A phenylalanine on a loop is the landmark of this binding site, offering its aromatic ring in a neighborhood rich in aspartate and glutamate. It belongs to the target, a bacterial gene transfer agent family protein, and facing it is a helical minibinder of 87 residues. All structures and gains or losses in binding described here come from computation, with no measurement to confirm them.

The target sequence is: MANKAKGIVKLNGDYSLRYTTNALVELEDAIGLTLPEILVRFERGGLGFKAIRTIVWAGLLHQFDNGDGTYDITQKEVGDLIDELGFEAVIEKAATALESAFPQSENKPNRETRRQGIEKN

The binder starts as: LLAELFRELEESGIKSAARRILYAHNAKKAVRNLNKANTPEKRARLRAYLERERDEYRRKARETDDPDDKKAYEAMAEMYERVLARV

Structure prediction before any mutation:
């Protein structure tokens, strides 16, 4: 286990969110924006419901991986899940999981991470 | 078999989307693995996997205080038991 599992955030109902590299690729492809553009809009509340649902969907892919390049969860199912688990709670956990996915400058880092303009997070 | 498992889910009375989505996913995966298990070695690995999952959901069912969660976990364990019977 060269890397510890990062960014896993539990949801109710035995679901979890994790933004793997493949999840982030799927997210960019589905929304049609680069990840930095998505994150800025997500933080500012500038994404519509379709994009927000897609963010949650991407975070679930690790749990629904068929192993053949396809995933066994649909946007409609994610919408139903969000309705049951609570929109605000799920979105808060998605934000937490996304922040955890970007630990490049930090996990077991040298001190350069702090000098490269990373905010005091 | 999958149609039978989905009928069992419908008859269970489980209404939660979260619980139904997970059941359907796990059932599809288990049945897919059953269909691919065409050697004794693959069947042995499949049996171990199904037994582990069944036992884990039985454990979850025993440990929860929520009757709706208990019903869902018992349904999941029964799903794995039905697939296991076909190995």
């Amino acid at each position: 286990m060269a890397n510890k599992a990062k960014g896993i955030v539990k949801l109710n109902g035995d679901y979890s969110l994790r933004y793997t590299t493949n999840a982030l690729v799927e997210l960019e492809d589905a929304i049609g924006l680069t990840l930095p553009e998505i994150l800025v809009r997500f933080e500012r509340g500038g994404l519509g419901f379709k994009a927000i649902r897609t963010i949650v969907w991407a975070g679930l892919l690790h749990q629904f991986d068929n192993g053949d390049g396809t995933y066994d969860i649909t946007q409609k199912e994610v919408g139903d899940l969000i309705d049951e688990l609570g929109f605000e709670a799920v979105i808060e956990k998605a934000a937490t999981a996304l922040e955890s996915a970007f630990p490049q400058s930090e996990n077991k880092p040298n001190r350069e991470t702090r000098r490269q303009g990373i905010e005091k997070n | 078999l999958l149609a039978e498992l989905f009928r069992e889910l419908e008859e269970s009375g489980i209404k939660s989307a979260a619980r139904r989505i997970l059941y359907a996913h796990n059932a599809k995966k288990a049945v897919r693995n059953l269909n691919k298990a065409n050697t004794p070695e693959k069947r042995a690995r499949l049996r171990a996997y199904l037994e582990r999952e069944r036992d884990e959901y039985r454990r979850k069912a025993r440990e929860t205080d929520d009757p709706d969660d208990k019903k869902a976990y018992e349904a999941m364990a029964e799903m794995y038991e039905r697939v296991l019977a076909r190995v």

That phenylalanine is target F64. The site also includes the target's loop residues G13, D14, N66, D72 and I73, strand residue Y15, and helical residues Q63, E77, D80, L81 and E84. The binder presents its second helix, along with S16 from the preceding loop, K60 from the third helix and Y73 from the fourth. Every mutation is made in the binder and compared with the baseline, the best design up to that trial.

Binder K28, on the second helix, forms a salt bridge with target D72. What does K28L do to the complex?

The mutation is predicted to destabilize it severely, and no reliable binding arrangement emerges. Leucine cannot pair with a carboxylate, so the missing charge is a likely cause. The starting design remains the baseline.

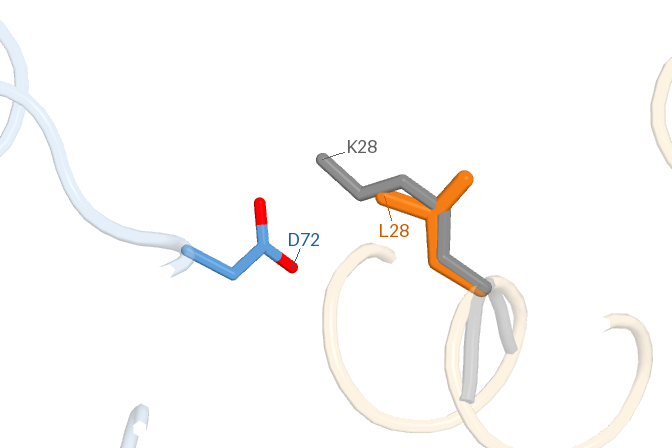
K28L is overlaid on the baseline pose near target D72, with the old side chain in gray, the new one in orange and the target in blue. Dashes in these pictures mark polar contacts in a single prediction; the text follows the consensus of the predictions, so the two can differ.

Near the start of the same helix, binder A18 rests against target Y15 and makes backbone hydrogen bonds to Y15 and E84. How does A18S compare?

It is a better predicted binder and becomes the baseline. Serine keeps those contacts and adds a side-chain hydrogen bond to target E84. Its hydroxyl probably helps by giving the carboxylate another partner while taking up little extra room.

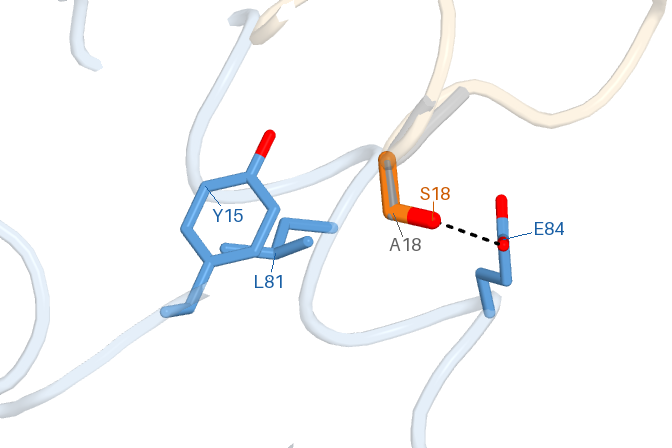
A18S is shown with target Y15, L81 and E84.

Binder A17 begins the second helix, lying against target D80 with a backbone hydrogen bond to E84. What follows from A17G?

Binding is predicted to weaken sharply, and the binder can no longer be placed with confidence. Glycine removes the methyl group beside D80 and makes the backbone more flexible, either of which could unsettle this end of the helix.

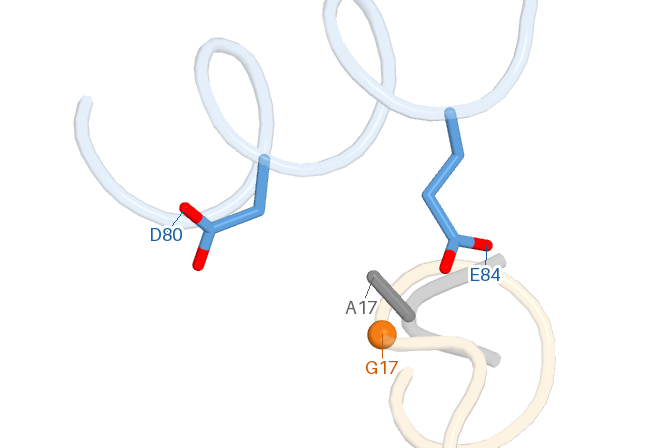
A17G is shown with target D80 and E84.

Binder S18 touches target Y15 and hydrogen-bonds to both Y15 and E84. What is the effect of S18M?

This variant is far inferior by the score and yields no dependable model of the complex. Methionine lacks the hydroxyl and is much longer. Since both alanine and serine fit here, crowding is the more plausible explanation.

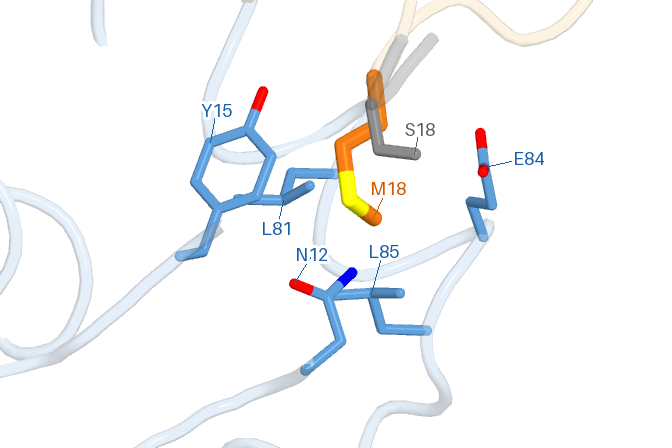
S18M is overlaid on the baseline pose among target N12, Y15, L81, E84 and L85.

From the third helix, binder K60 makes a salt bridge to target D14. How does the design respond to K60E?

The mutation is predicted to be strongly deleterious. Glutamate finds no lasting partner on the target, and binder Y73 loses its hydrogen bond to D14 as well. Replacing an attractive charge with a repulsive one probably disturbs the whole cluster around that aspartate.

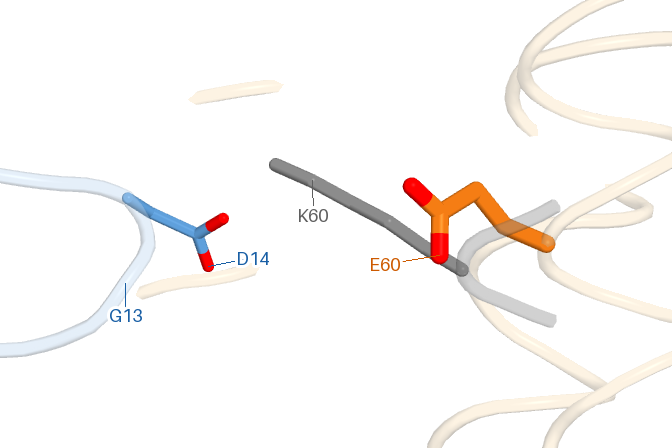
K60E is shown with target G13 and D14.

Midway along the second helix, binder H25 lies against target F64 and D72, hydrogen-bonding to D72 and, in this baseline, to the backbone of Q63. Where does H25S rank?

It is inferior by the score. Serine still touches F64 and hydrogen-bonds to D72, but the Q63 bond and the packing against D72 disappear. A small hydroxyl seems able to do only part of the work of a ring that both fills space and bridges polar groups.

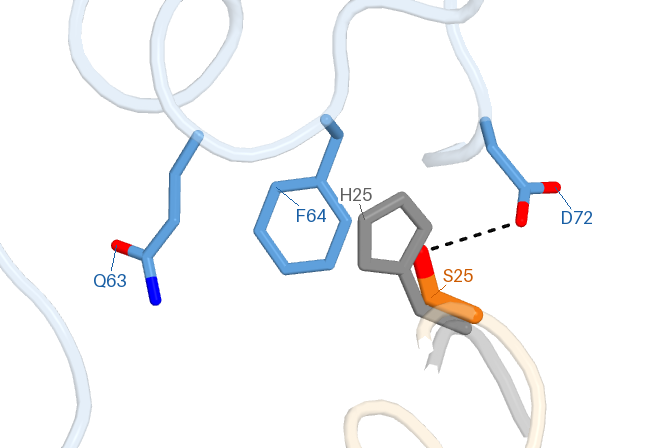
H25S is shown with target Q63, F64 and D72.

Binder A17 contacts target D80 and bonds through its backbone to E84. What happens with A17E?

The result is a much poorer predicted binder. Glutamate still lies against D80, but it brings negative charges close together, and the backbone bond to E84 is gone. Repulsion from this acidic stretch of target helix is the likely cost.

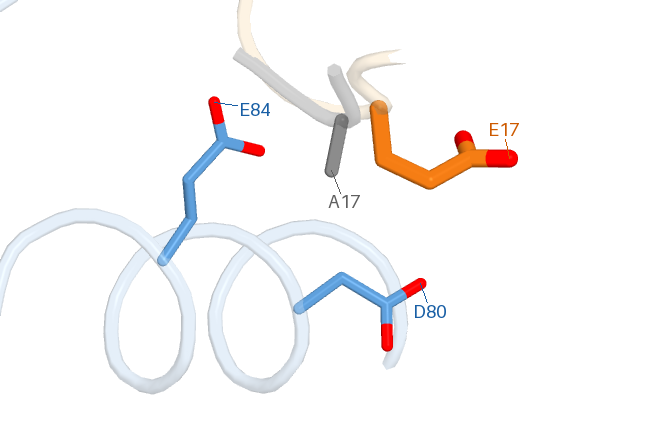
A17E is shown with target D80 and E84.

Binder I21, on the second helix, nestles against target F64 and E77. How does I21A affect the interface?

It is predicted to weaken binding. Alanine only grazes target F64, D72 and E77, and nearby contacts rearrange. Binder S18 gains a hydrogen bond to target Y15 and contact with L81, while binder R19 gains a backbone bond to Y15. Meanwhile, the backbone bonds from binder A17 and S18 to target E84, and from binder L22 to target Y15, are lost. The gains apparently cannot make up for these losses and the missing hydrophobic bulk.

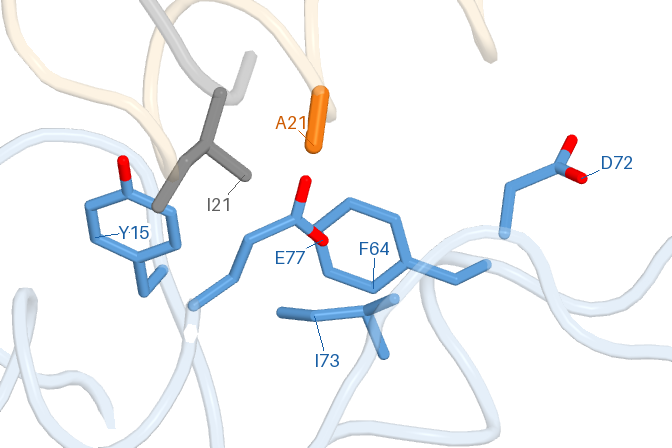
I21A is shown with target Y15, F64, D72, I73 and E77.

Binder K28 pairs its charge with target D72. What comes of K28N, which puts a polar amide there?

A large destabilization of the complex is predicted, and the binder's placement becomes uncertain. Asparagine can donate hydrogen bonds, but it is short and uncharged. Together with leucine, it suggests that the position needs lysine's charge, its reach or both.

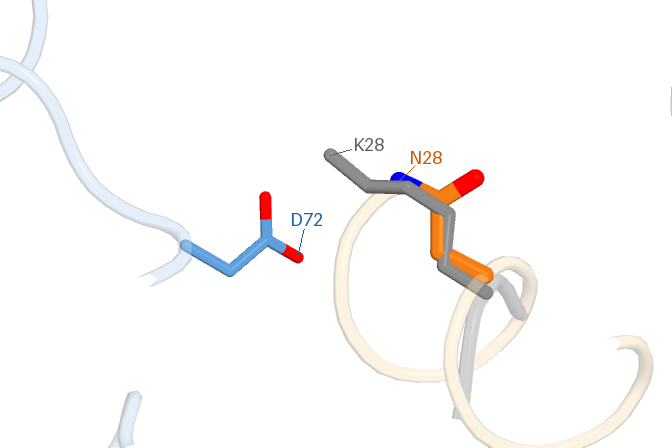
K28N is shown with target D72.

Binder A17 sits against target D80 and offers a backbone hydrogen bond to E84. How does A17P fare?

The mutation is predicted to be beneficial and joins A18S in the baseline. Proline keeps the D80 contact but has no amide hydrogen to give E84, and a salt bridge that binder R19 makes to target D14 in the preceding baseline also goes. The contacts therefore do not explain the gain. Proline often suits the first turn of a helix, so it may hold this segment in a useful shape, consistent with the poor showing of flexible glycine.

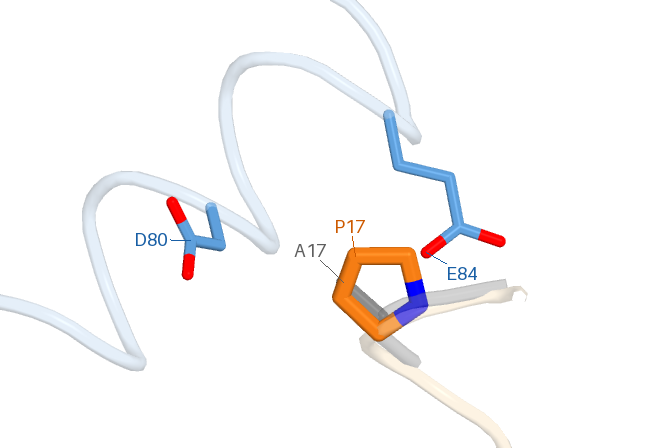
A17P is shown with target D80 and E84.

Binder H25 contacts target F64 and hydrogen-bonds to D72 and the Q63 backbone. What does H25N bring?

Predicted binding weakens greatly. Asparagine retains only the contact with F64, so its amide does not reproduce histidine's polar interactions. Serine keeps a bond to D72 and costs less against its own baseline, which hints that this bond matters.

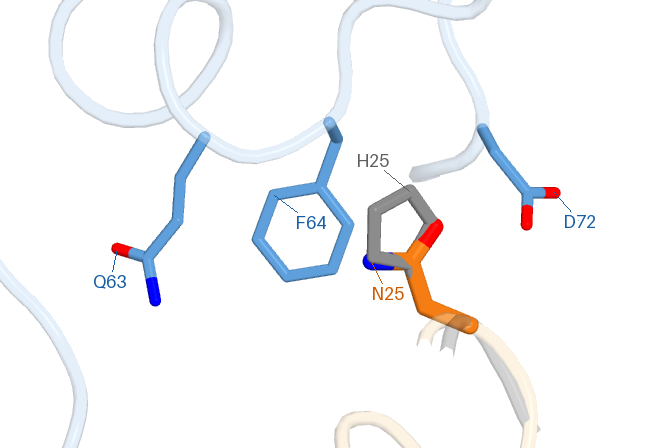
H25N is shown with target Q63, F64 and D72.

In the current baseline, binder L22 on the second helix leans on target D14 and Y15, with a backbone hydrogen bond to Y15. What is the outcome of L22Y?

By the score, it is markedly inferior. Tyrosine preserves all of these local contacts, yet binder Y73 loses both its hydrogen bond and its packing with target D14. The larger ring may disturb its neighbors, a cost that is easy to miss when looking only at the mutated residue.

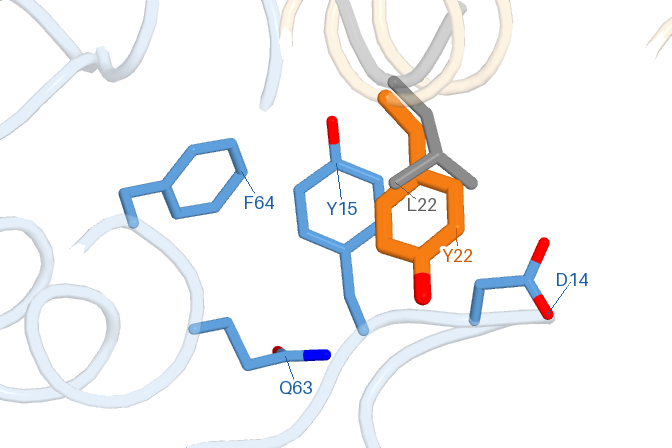
L22Y is shown with target D14, Y15, Q63 and F64.

Binder K28 still holds its salt bridge to target D72. How does K28Y, with a long aromatic side chain, perform?

It is a far poorer predicted binder, with no trustworthy docked structure. Tyrosine offers length and a hydrogen-bond donor but no positive charge, strengthening the inference that charge is what counts here.

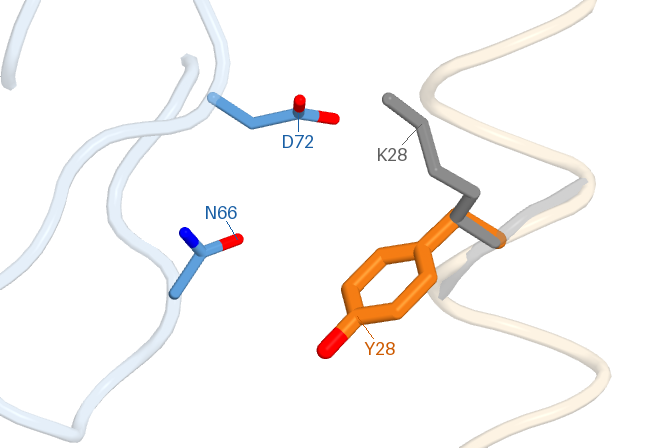
K28Y is overlaid on the baseline pose near target N66 and D72.

With S18 and P17 now in the baseline, what does K28L do in place of the lysine that pairs with target D72?

Once again it is predicted to be highly deleterious, and the binding geometry is unresolved. The improvements at the start of the helix do not appear to make this salt bridge dispensable.

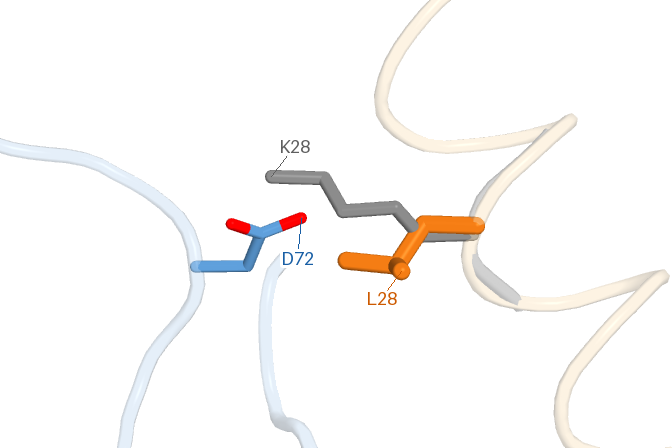
K28L is overlaid on the pose of the P17 and S18 baseline beside target D72.

Binder L22 touches target D14 and Y15 and bonds to Y15 through its backbone. What does the smaller side chain of L22V do?

It is predicted to destabilize the complex substantially. Valine keeps the backbone bond and the D14 contact but no longer rests against Y15. Target D14 also loses its salt bridge with binder K60 and its contacts with binder Y73. Since a larger and a smaller residue both disrupt this cluster, leucine's particular shape probably helps organize it.

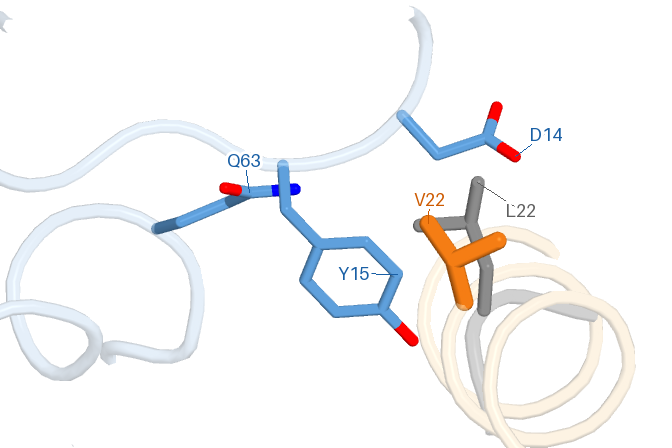
L22V is shown with target D14, Y15 and Q63.

Binder P17 rests on target D80. How does P17H change the prediction?

Binding is predicted to be much weaker, even though histidine keeps the D80 contact and restores the backbone hydrogen bond to target E84. The contacts alone do not account for this. Across the variants at this position, a compact nonpolar side chain that restrains the backbone seems to matter more than that bond.

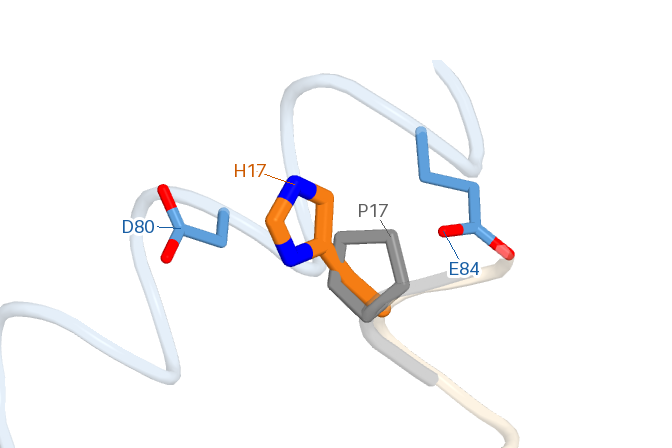
P17H is shown with target D80 and E84.

Binder K60 is paired with the carboxylate of target D14. What results from K60Y?

The variant proves far inferior by the score. Tyrosine makes no persistent contact with the target, binder L22 stops packing against target Y15, and binder Y73 stops packing against D14. A hydroxyl on a rigid ring appears to be a poor substitute for a flexible, charged side chain.

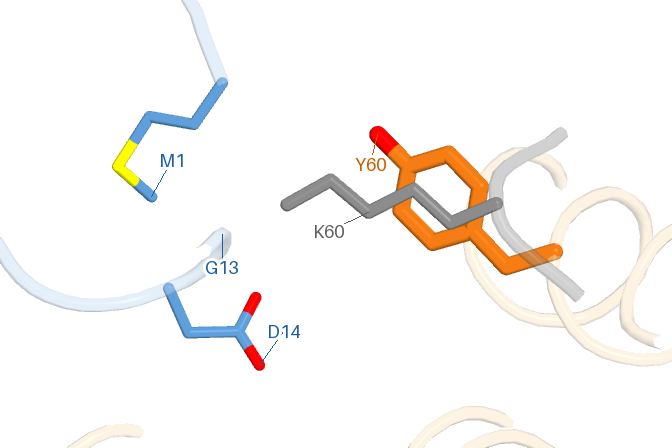
K60Y is shown with target M1, G13 and D14.

What about K60F, which puts a purely hydrophobic ring in place of the same salt bridge to target D14?

This mutation is predicted to be severely deleterious. Phenylalanine does not engage the target consistently, although no other contacts are lost. That points to the salt bridge itself, which glutamate and tyrosine also remove, as the likely common factor.

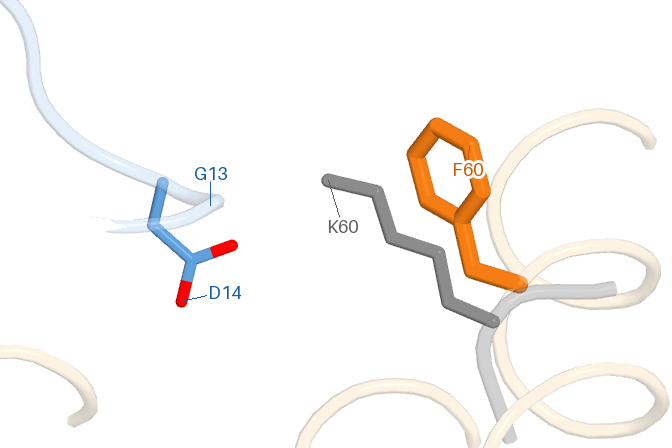
K60F is shown with target G13 and D14.

Binder R19, early in the second helix, has no stable target contact in this baseline. What does the charge-preserving mutation R19K do?

It is predicted to strengthen binding and is carried forward. Lysine forms a salt bridge with target D14, while binder L22 gives up its backbone bond and packing with target Y15. The new charge pair probably outweighs those losses, and it suggests that side chains of equal charge can differ in how well they meet a partner.

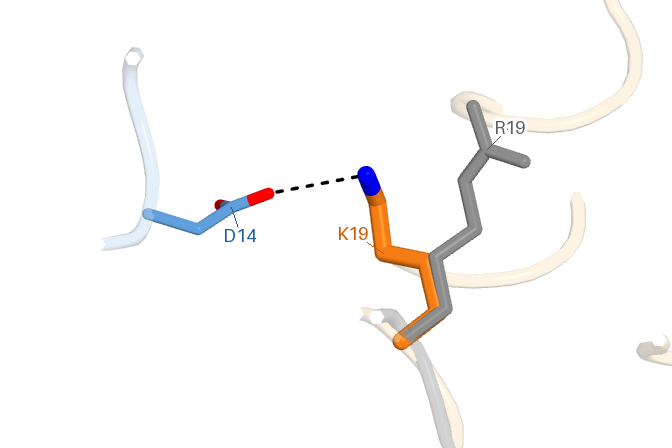
R19K is shown with target D14.

The best design overall combines A17P, A18S and R19K. It is a far better predicted binder than the starting design, and its interface is modelled with confidence.

Its sequence is: LLAELFRELEESGIKSPSKRILYAHNAKKAVRNLNKANTPEKRARLRAYLERERDEYRRKARETDDPDDKKAYEAMAEMYERVLARV

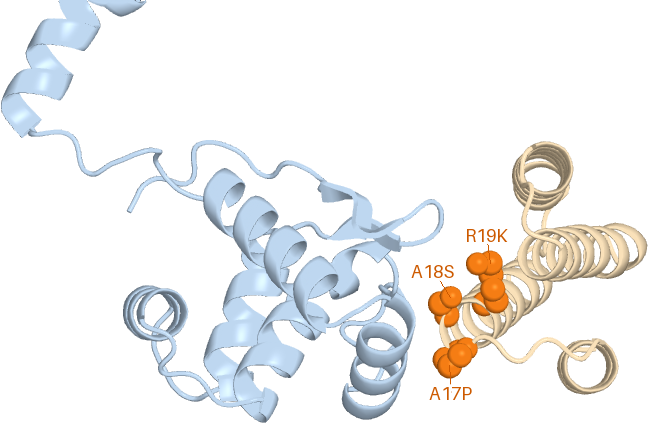
The final complex is shown with the target in pale blue, the binder in pale orange and the side chains that differ from the start as orange spheres.

For this target, the predictions favor positive charges placed at the loop aspartates: binder K28 at target D72, and binder K19 and K60 at target D14. In the final model, K60 also hydrogen-bonds to the backbone of target G13. Binder L22 and Y73 complete the D14 cluster, where leucine's size and shape are preferred at position 22. Against target F64, the predictions favor the hydrophobic bulk of binder I21 and the ring of binder H25, which also bonds to target D72 and Q63. At the start of the second helix they favor a compact, rigid P17 against target D80 and a small hydroxyl at position 18 for target E84. Binder S16 also bonds to E84, though neither it nor Y73 is tested by mutation.

The changes to avoid, according to these predictions, are removing the positive charge at binder position 28 or 60, putting an acid beside target D14 or D80, shrinking binder I21 or H25, swapping L22 for a larger or smaller residue, and placing glycine at 17 or a bulky side chain at 17 or 18.